# Antibody replacements against a GrpB family protein

The target is a GrpB family protein from Mesotoga, whose residues carry no prefix: MRGKPVIVEEYSTAWPRLFKEEAERISASLNELQKTIEHIGSTAVPGLQAKPVIDIMIGVSSLEQADSCVPSIERTGYLYSPEHEDSMPERRYFERSGSEIYYHVHMVVFGSKFWKEHIFFRNYLR

The starting antibody Fv has heavy (H:) and light (L:) chains, each numbered sequentially: VH: EVQLQESGTELVKPGASVKISCKASGYTFTYYNMHWVKQRPEQGLEWIGYINPSSGSTKYNEKFKVKATLTADQSSSTAYMQLNSLTSEDSAVYFCKRRTLESGEPDYWGQGTTLTVSS VL: DIELTQSPSSLSASLGGKVTITCKASQDIYDVLGWYQHKPGKGPRLLIHYASDLQPGIPSRFRGSGSGRDYSFSISNLEGGDIATYYCLQFFDGFTFGGGTKLEIK

Backbone model:
């Protein structure tokens, strides 16, 4: 666990920039294996109060490809967290803490149910 | 704003080599792969390859593996493509193109470099 | 390398009409395919990516569909500004352009 509570905050205009900077770091380590990288979750919705968690969704071509990316994601400072895969086998999950922000990476198959639902929900709220 | 500025039009003789440049600005050069594309009126668009500017890693279309060499200079934020042993088949417009990250993100291309190989 | 067979190589249509272009891949590419418009003197313009996702600012009369190996692109309510060459591009493994379709409007 990260060691401190995370509380809801007012929307920060820094959240899109923090997402972009992080997506750039991750993309450089994946070298075209990712099909896209998306900002999802509450911090991806301008004006919405949210816990300061940047949720990043990475689309790949298969779960086998997702497994092959684990070392590359960990090299960028993420901790691979497989503990919920029994209940969510379609996702690979990673966490990283910044100084005042948390980053969650959700690696899933591009175009899967998980992918579509999270993109649809984000776009609906925007 | 993201811009990709290519070197100007080149007129060269058969058998020579040429080095086309693509200077990037408005973003962190090392975070995005740079792709190169050949365009000829009768043959359309052909992908040449890409370079990862942070690592120097490259991947080529097999057709171009001997013809083209991709390099990048981090200090000047410039990608290069060298074409060797030029023939008339190399006369074309050459584009650099930056990798996109997000769906819906603008697709960024250089303006194109016209290469004419004439005897 | 992944091959893309784009059909037809050229076509003519009337203003206000509809055209359909197809692109067949040599293997599954999992919707990792874009559709580009190319006009002389300009760089290629991305219209559709991930097989069916319309780019911001592109009119909804442009449409992409398909899956697996078989993909389609259509333009409805054709306008003079649609005169161009159109390409599919796979970016699942490396990049491969289709052969292109030259569109003329009578």
């Amino acid at each position: 666990m990260r060691g401190k509570p995370v509380i809801v905050e007012e929307y920060s205009t820094a959240w899109p920039r923090l997402f972009k900077e992080e997506a750039e770091r991750i993309s450089a380590s994946l070298n075209e294996l990712q099909k896209t990288i998306e900002h999802i979750g509450s911090t991806a919705v301008p004006g919405l109060q949210a816990k300061p968690v940047i949720d990043i969704m990475i689309g790949v071509s298969s779960l086998e490809q997702a497994d092959s990316c684990v070392p590359s994601i960990e090299r960028t400072g993420y901790l691979y967290s497989p503990e919920h895969e029994d209940s969510m086998p379609e996702r690979r999950y990673f966490e990283r803490s910044g100084s005042e922000i948390y980053y969650h990476v959700h690696m899933v198959v591009f175009g899967s149910k998980f992918w579509k639902e999270h993109i649809f929900f984000r776009n609906y709220l925007r | 704003e993201v811009q990709l500025q290519e070197s100007g039009t080149e007129l060269v003789k058969p058998g020579a080599s040429v080095k086309i440049s693509c200077k990037a600005s408005g973003y962190t050069f090392t975070y995005y792969n740079m792709h190169w594309v050949k365009q000829r009126p009768e043959q359309g668009l052909e992908w040449i390859g890409y370079i990862n500017p942070s690592s120097g890693s490259t991947k080529y279309n097999e057709k171009f593996k001997v013809k083209a060499t991709l390099t990048a200079d981090q200090s000047s934020s410039t990608a290069y493509m060298q074409l060797n042993s030029l023939t008339s088949e190399d006369s074309a417009v050459y584009f650099c193109k930056r990798r996109t990250l997000e769906s819906g993100e603008p697709d960024y291309w250089g303006q194109g470099t016209t290469l004419t190989v004439s005897s | 390398d992944i091959e893309l067979t784009q059909s037809p190589s050229s076509l003519s249509a009337s203003l206000g009409g509809k055209v359909t272009i197809t692109c067949k891949a040599s293997q599954d590419i999992y919707d990792v395919l874009g559709w580009y418009q190319h006009k002389p003197g300009k760089g290629p313009r991305l219209l559709i990516h991930y097989a069916s996702d319309l780019q911001p600012g592109i009119p909804s009369r442009f449409r992409g569909s398909g899956s697996g190996r078989d993909y389609s692109f259509s333009i409805s309510n054709l306008e003079g500004g649609d005169i161009a060459t159109y390409y599919c591009l796979q970016f699942f493994d490396g990049f491969t352009f289709g052969g292109g379709t030259k569109l003329e409007i009578k």

All structures here are computer models, and the binding effects are predicted from them rather than measured.

## H:asparagine 33 to histidine, H:arginine 99 to threonine, L:phenylalanine 91 to histidine

H:Asn33 hydrogen-bonds to target Asn31 and Glu32. H:Arg99 salt-bridges to Glu32 and binds the Gln34 and Lys35 backbone, while L:Phe91 grazes Lys35. Is this variant predicted to lose affinity?

Yes, a great deal. No reliable pose emerges, and the three effects cannot be separated.

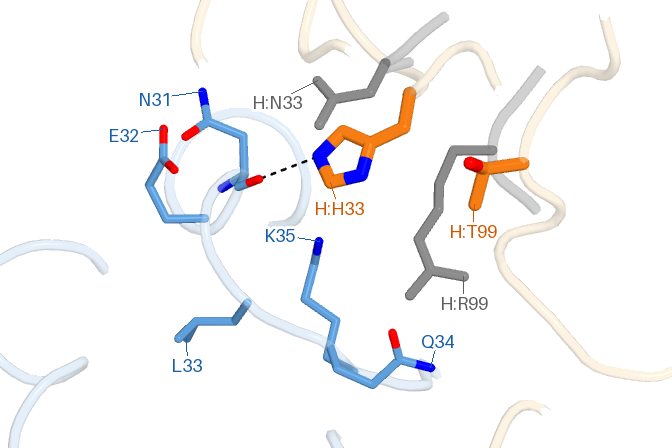
H:asparagine 33 to histidine and H:arginine 99 to threonine near Asn31, Glu32 and Lys35, with old side chains gray, new ones orange and target residues blue. Here and below, any dashes link polar atoms that lie close in one sampled model; only those that persist from model to model count as bonds in the text.

## H:tyrosine 31 to phenylalanine, H:asparagine 52 to serine

H:Tyr31 rests against Glu24, and H:Asn52 hydrogen-bonds to Asn31. Do these replacements strengthen predicted binding?

No, it gets much weaker, and the placement is uncertain. Serine may be too short to reach Asn31, though the missing tyrosine hydroxyl could also matter.

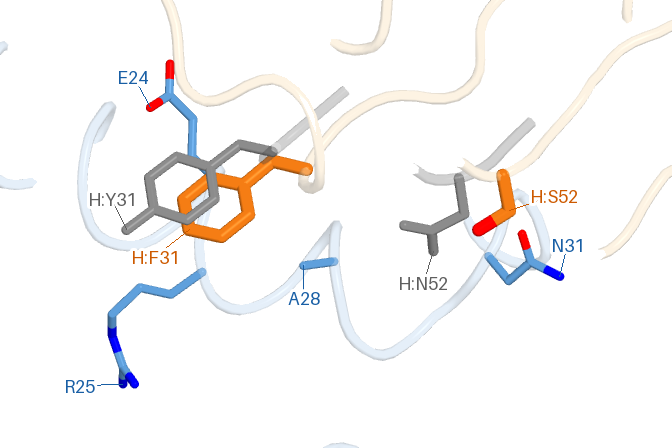
H:tyrosine 31 to phenylalanine and H:asparagine 52 to serine, near Glu24 and Asn31.

## H:tyrosine 32 to tryptophan, H:tyrosine 50 to leucine

H:Tyr32 lies against Glu24 and hydrogen-bonds to it, while H:Tyr50 leans on Glu32. Is this variant expected to bind more poorly than the parent?

Yes, far more poorly, with no convincing pose. Either tyrosine may provide a fit that its replacement cannot reproduce.

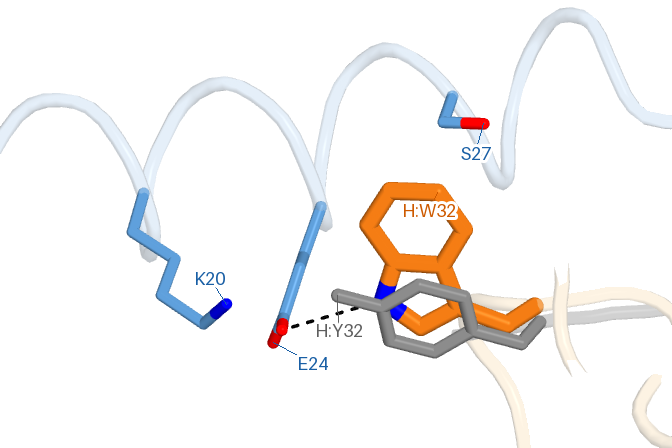
H:tyrosine 32 to tryptophan, near Lys20, Glu24 and Ser27.

## H:glutamate 102 to serine, L:tyrosine 50 to valine, L:phenylalanine 92 to leucine

H:Glu102 pairs with Lys20 but sits near the like-charged Glu38. L:Tyr50 contacts Thr36 and Phe110, L:Phe92 contacts Lys35 and Ser61, and both hydrogen-bond to Lys35. Does the variant lose modelled affinity?

Yes, heavily, and it cannot be placed reliably. Removing two aromatic rings may cost too much contact surface.

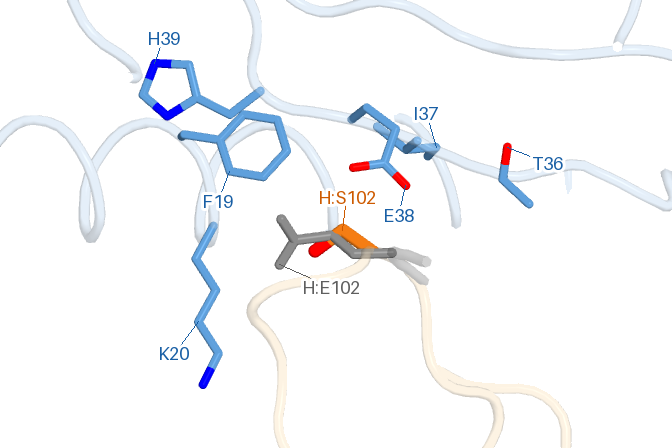
H:glutamate 102 to serine, near Lys20 and Glu38.

## L:valine 32 to glutamine

L:Val32, in the first light-chain loop, only brushes Lys35. Does glutamine strengthen computed binding?

No, it becomes much weaker, with no dependable pose. So faint a contact does not explain the loss, although a longer polar side chain might disturb the surrounding loops.

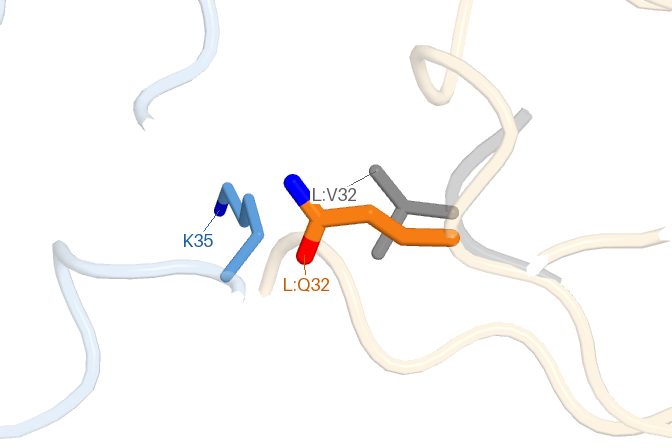
L:valine 32 to glutamine near Lys35, overlaid on the parent's pose.

## H:arginine 99 to glutamine

H:Arg99, in the third heavy-chain loop, forms the salt bridge to Glu32 and hydrogen-bonds to the Gln34 and Lys35 backbone. Is the glutamine variant a poorer predicted binder than the parent?

No, it is better, and becomes the parent. H:Gln99 hydrogen-bonds to Ser27. H:Asn33 and H:His35 let go of Glu32, while H:Tyr31, H:Ser54 and H:Ser55 gain bonds to Ser27, Ala28 and Asn31, respectively. The shorter, neutral side chain seems to permit a rearrangement worth more than the salt bridge.

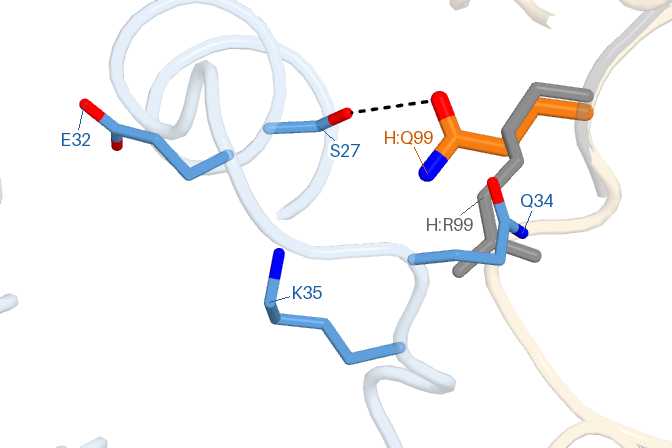
H:arginine 99 to glutamine, near Ser27, Glu32 and Lys35.

## H:serine 54 to aspartate, H:glutamate 102 to serine

H:Ser54 bonds to the Ala28 backbone. H:Glu102 now contacts Phe19, the His39 backbone and Arg122, its salt-bridge partner, but remains close to Glu38. Is this variant expected to lose affinity?

No, it gains affinity, and both replacements carry forward. The pose shifts: H:Asp54 has no lasting contact, H:Ser102 bonds to the Ile37 backbone, and H:Tyr31 switches from Ser27 to Asn31. Relief of repulsion from Glu38 is a plausible reason. Serine 102 also appeared in an earlier losing variant, so its context evidently matters.

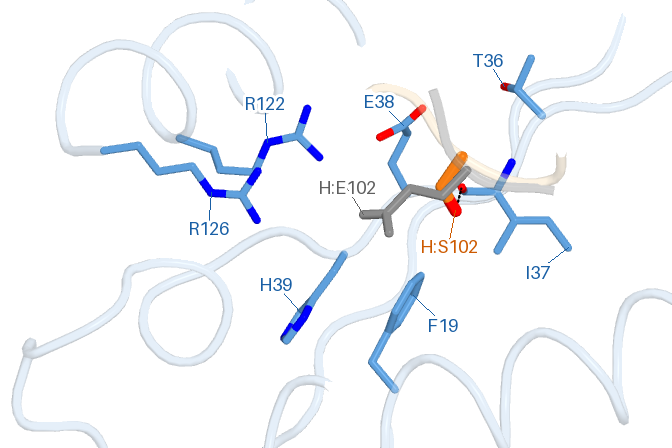
H:glutamate 102 to serine, near Ile37, Glu38 and Arg122.

## H:asparagine 33 to aspartate, H:aspartate 54 to serine, H:glycine 104 to leucine

H:Asn33 lies against Asn31 and bonds to its backbone. Neither H:Asp54 nor H:Gly104 consistently touches the target. Do these replacements strengthen modelled binding?

Yes, and this variant becomes the parent. H:Asp33 salt-bridges to Lys35, the restored H:Ser54 regains the Ala28 backbone, and H:Leu104 settles against Arg122 and Arg126. H:Tyr50 also picks up Glu32 and the Leu33 backbone. Charge pairing, hydrogen bonding and added surface could each contribute, but none is tested alone.

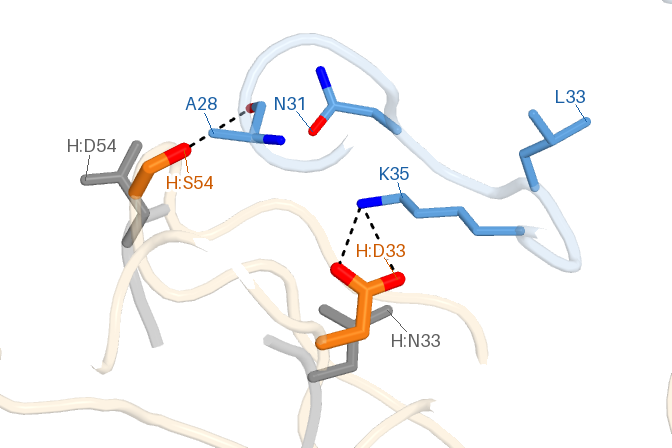
H:asparagine 33 to aspartate and H:aspartate 54 to serine, near Ala28, Asn31 and Lys35.

## H:tyrosine 32 to serine, H:serine 102 to asparagine, L:aspartate 93 to serine

H:Tyr32 holds Glu24, H:Ser102 now hydrogen-bonds to Glu38, and L:Asp93 rests on Ser61. Is this variant a poorer computed binder than the parent?

Yes, much poorer. Neither new serine keeps a stable contact, and H:Asn102 lies against Phe19 instead of bonding to Glu38. Giving up hydrogen bonds to two glutamates probably contributes.

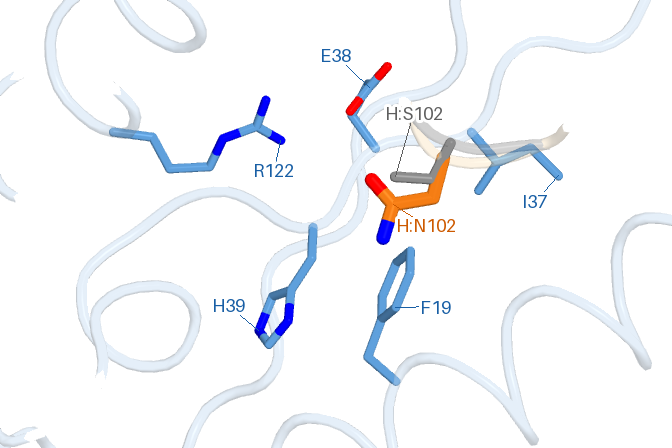
H:serine 102 to asparagine, near Phe19 and Glu38.

## H:leucine 101 to valine, H:serine 102 to asparagine, L:tyrosine 50 to tryptophan

H:Leu101 nestles against Ala23, Ser27 and Ile37, pairing backbones with Ile37. H:Ser102 and L:Tyr50 both hydrogen-bond to Glu38, and the tyrosine also contacts Trp115 and Ile119. Does the variant lose predicted affinity?

Yes, substantially, and no trustworthy pose remains. Valine may underfill the leucine's site, while the other replacements may disrupt the bonds to Glu38.

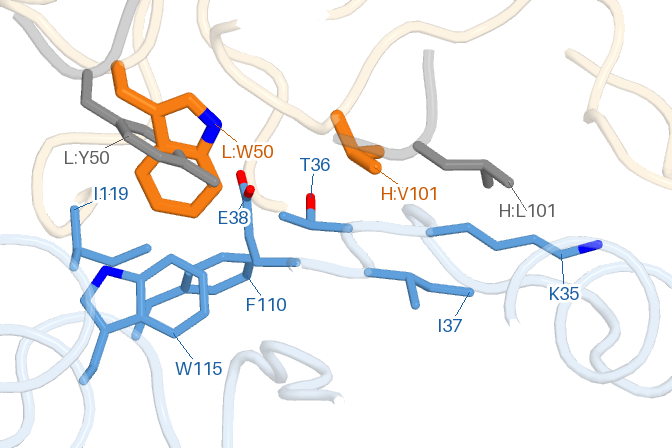
H:leucine 101 to valine and L:tyrosine 50 to tryptophan near Ile37, Glu38 and Trp115, overlaid on the parent's pose.

## L:tyrosine 30 to tryptophan

L:Tyr30 lies against Gly111 in a target loop. Is tryptophan expected to strengthen binding?

No, binding stays about the same, and the parent is kept. L:Trp30 also covers Gly111, though H:Ser54 loses its bond to Ala28. Either aromatic ring apparently suits this spot.

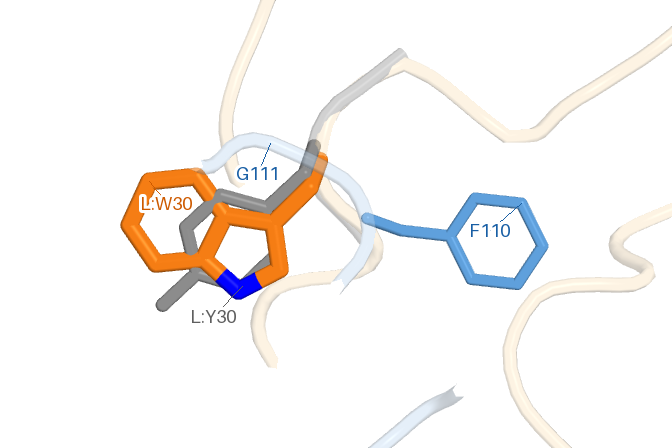
L:tyrosine 30 to tryptophan, near Phe110 and Gly111.

## H:asparagine 52 to methionine, H:serine 103 to tyrosine

H:Asn52 hydrogen-bonds to Asn31 and the backbone of Ala28 and Leu30. H:Ser103 bonds to Glu38 and Arg122. Is this variant predicted to bind more poorly than the parent?

Yes, by a wide margin, and its pose is unresolved. Methionine cannot reproduce the amide's hydrogen bonds, and tyrosine may be too bulky for the serine's place.

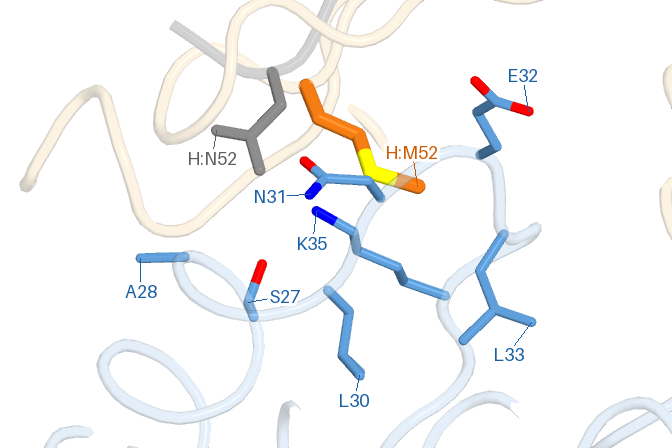
H:asparagine 52 to methionine near Ala28, Leu30 and Asn31, overlaid on the parent's pose.

## H:serine 57 to asparagine, L:tyrosine 50 to phenylalanine

H:Ser57 touches Asn31, while L:Tyr50 bonds to Glu38 and sits against Trp115 and Ile119. Does this variant lose computed affinity?

Yes, a large amount. The antibody adopts a different pose in which neither new residue keeps a contact. Phenylalanine lacks the hydroxyl needed to bond to Glu38, a likely factor, though H:Asn57 may share responsibility.

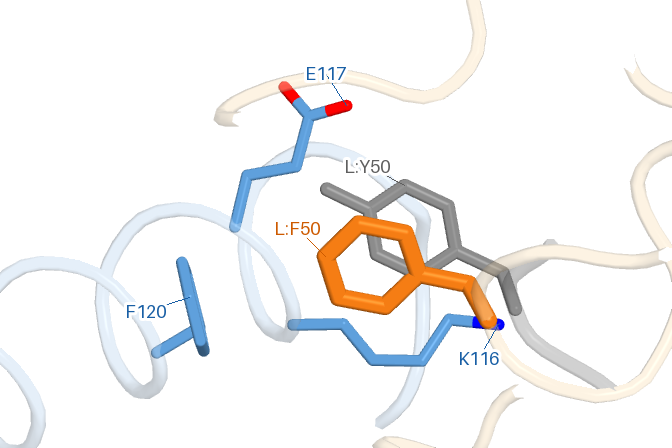
L:tyrosine 50 to phenylalanine near Lys116, Glu117 and Phe120, with the parent overlaid on the variant's pose.

## H:serine 102 to arginine, L:phenylalanine 91 to glutamine

H:Ser102 hydrogen-bonds to Glu38, and L:Phe91 skims Gln34, Thr36 and Phe110. Do these replacements strengthen predicted binding?

No, it weakens sharply, leaving no credible pose. Arginine could pair with Glu38, but it may be too large or be repelled by Lys20 and Arg122. Losing the phenylalanine might also unsettle the antibody's own packing.

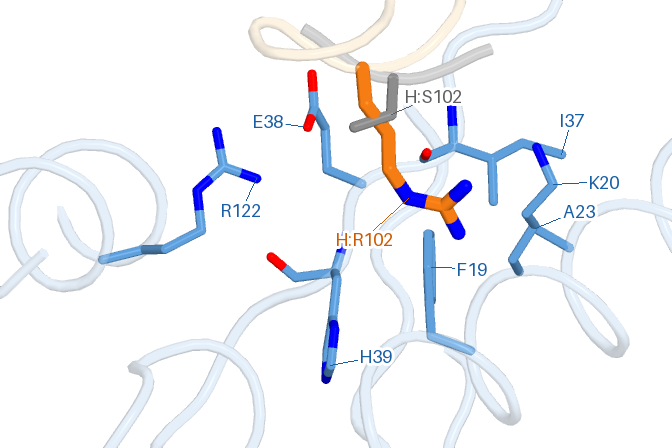
H:serine 102 to arginine near Lys20, Glu38 and Arg122, overlaid on the parent's pose.

## H:leucine 104 to tryptophan

H:Leu104 lies against Arg122 and Arg126. Is the tryptophan variant a poorer modelled binder than the parent?

No, it is roughly equivalent, so leucine stays. H:Trp104 only grazes Arg122, Asn123 and Arg126. H:Ser103 loses its bond to Arg122, while H:Leu101 gains contact with Lys35 and L:Tyr50 with Thr36. These and other shifts appear to cancel out.

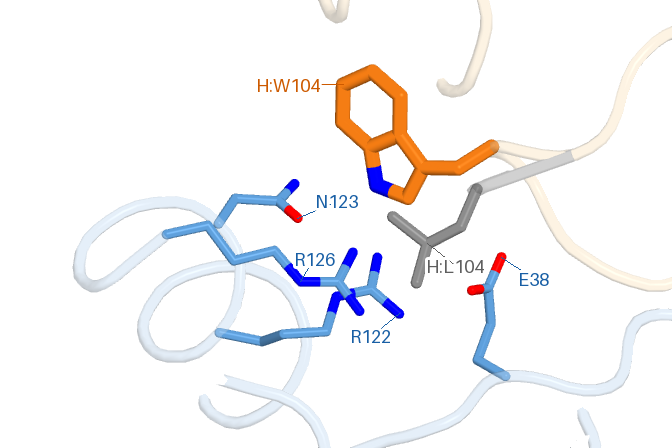
H:leucine 104 to tryptophan, near Arg122, Asn123 and Arg126.

## What the predictions favor

The best design overall carries H:asparagine 33 to aspartate, H:arginine 99 to glutamine, H:glutamate 102 to serine and H:glycine 104 to leucine. Its interface is modelled with confidence, and it is predicted to bind far better than the starting antibody.

Its sequence is: VH: EVQLQESGTELVKPGASVKISCKASGYTFTYYDMHWVKQRPEQGLEWIGYINPSSGSTKYNEKFKVKATLTADQSSSTAYMQLNSLTSEDSAVYFCKRQTLSSLEPDYWGQGTTLTVSS VL: DIELTQSPSSLSASLGGKVTITCKASQDIYDVLGWYQHKPGKGPRLLIHYASDLQPGIPSRFRGSGSGRDYSFSISNLEGGDIATYYCLQFFDGFTFGGGTKLEIK

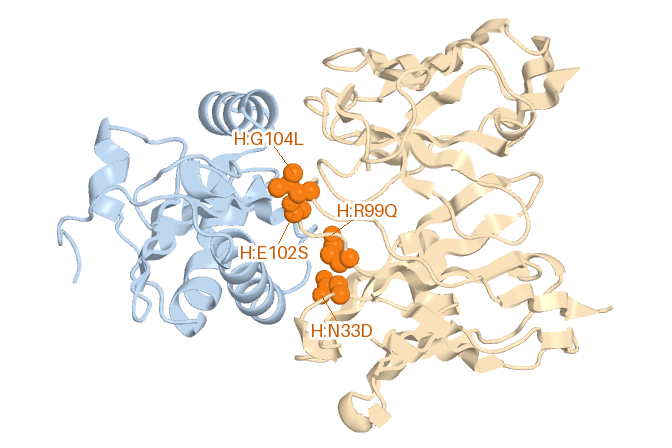
The final complex, with the target pale blue, the antibody pale orange and side chains that differ from the start as orange spheres.

Along the target's Thr36 to Glu38 strand, the predictions favor H:Leu101 packing against Ile37 and neutral hydroxyls around Glu38, supplied by H:Ser102, H:Ser103 and L:Tyr50. Lys35 is met by acidic H:Asp33 and neutral H:Gln99. The Ala28 to Asn31 stretch takes small polar partners, notably H:Asn52, while Glu24 and Glu32 lie against H:Tyr32 and H:Tyr50. Extra bulk at L:30 or H:104 is tolerated but brings no predicted gain.

The predictions argue against arginine at H:99 and glutamine at L:32, each compared through a single replacement. More tentatively, since the evidence comes from combined replacements, they discourage charged or larger side chains at H:102, removing H:Asn52, and replacing the tyrosines at H:32 and L:50.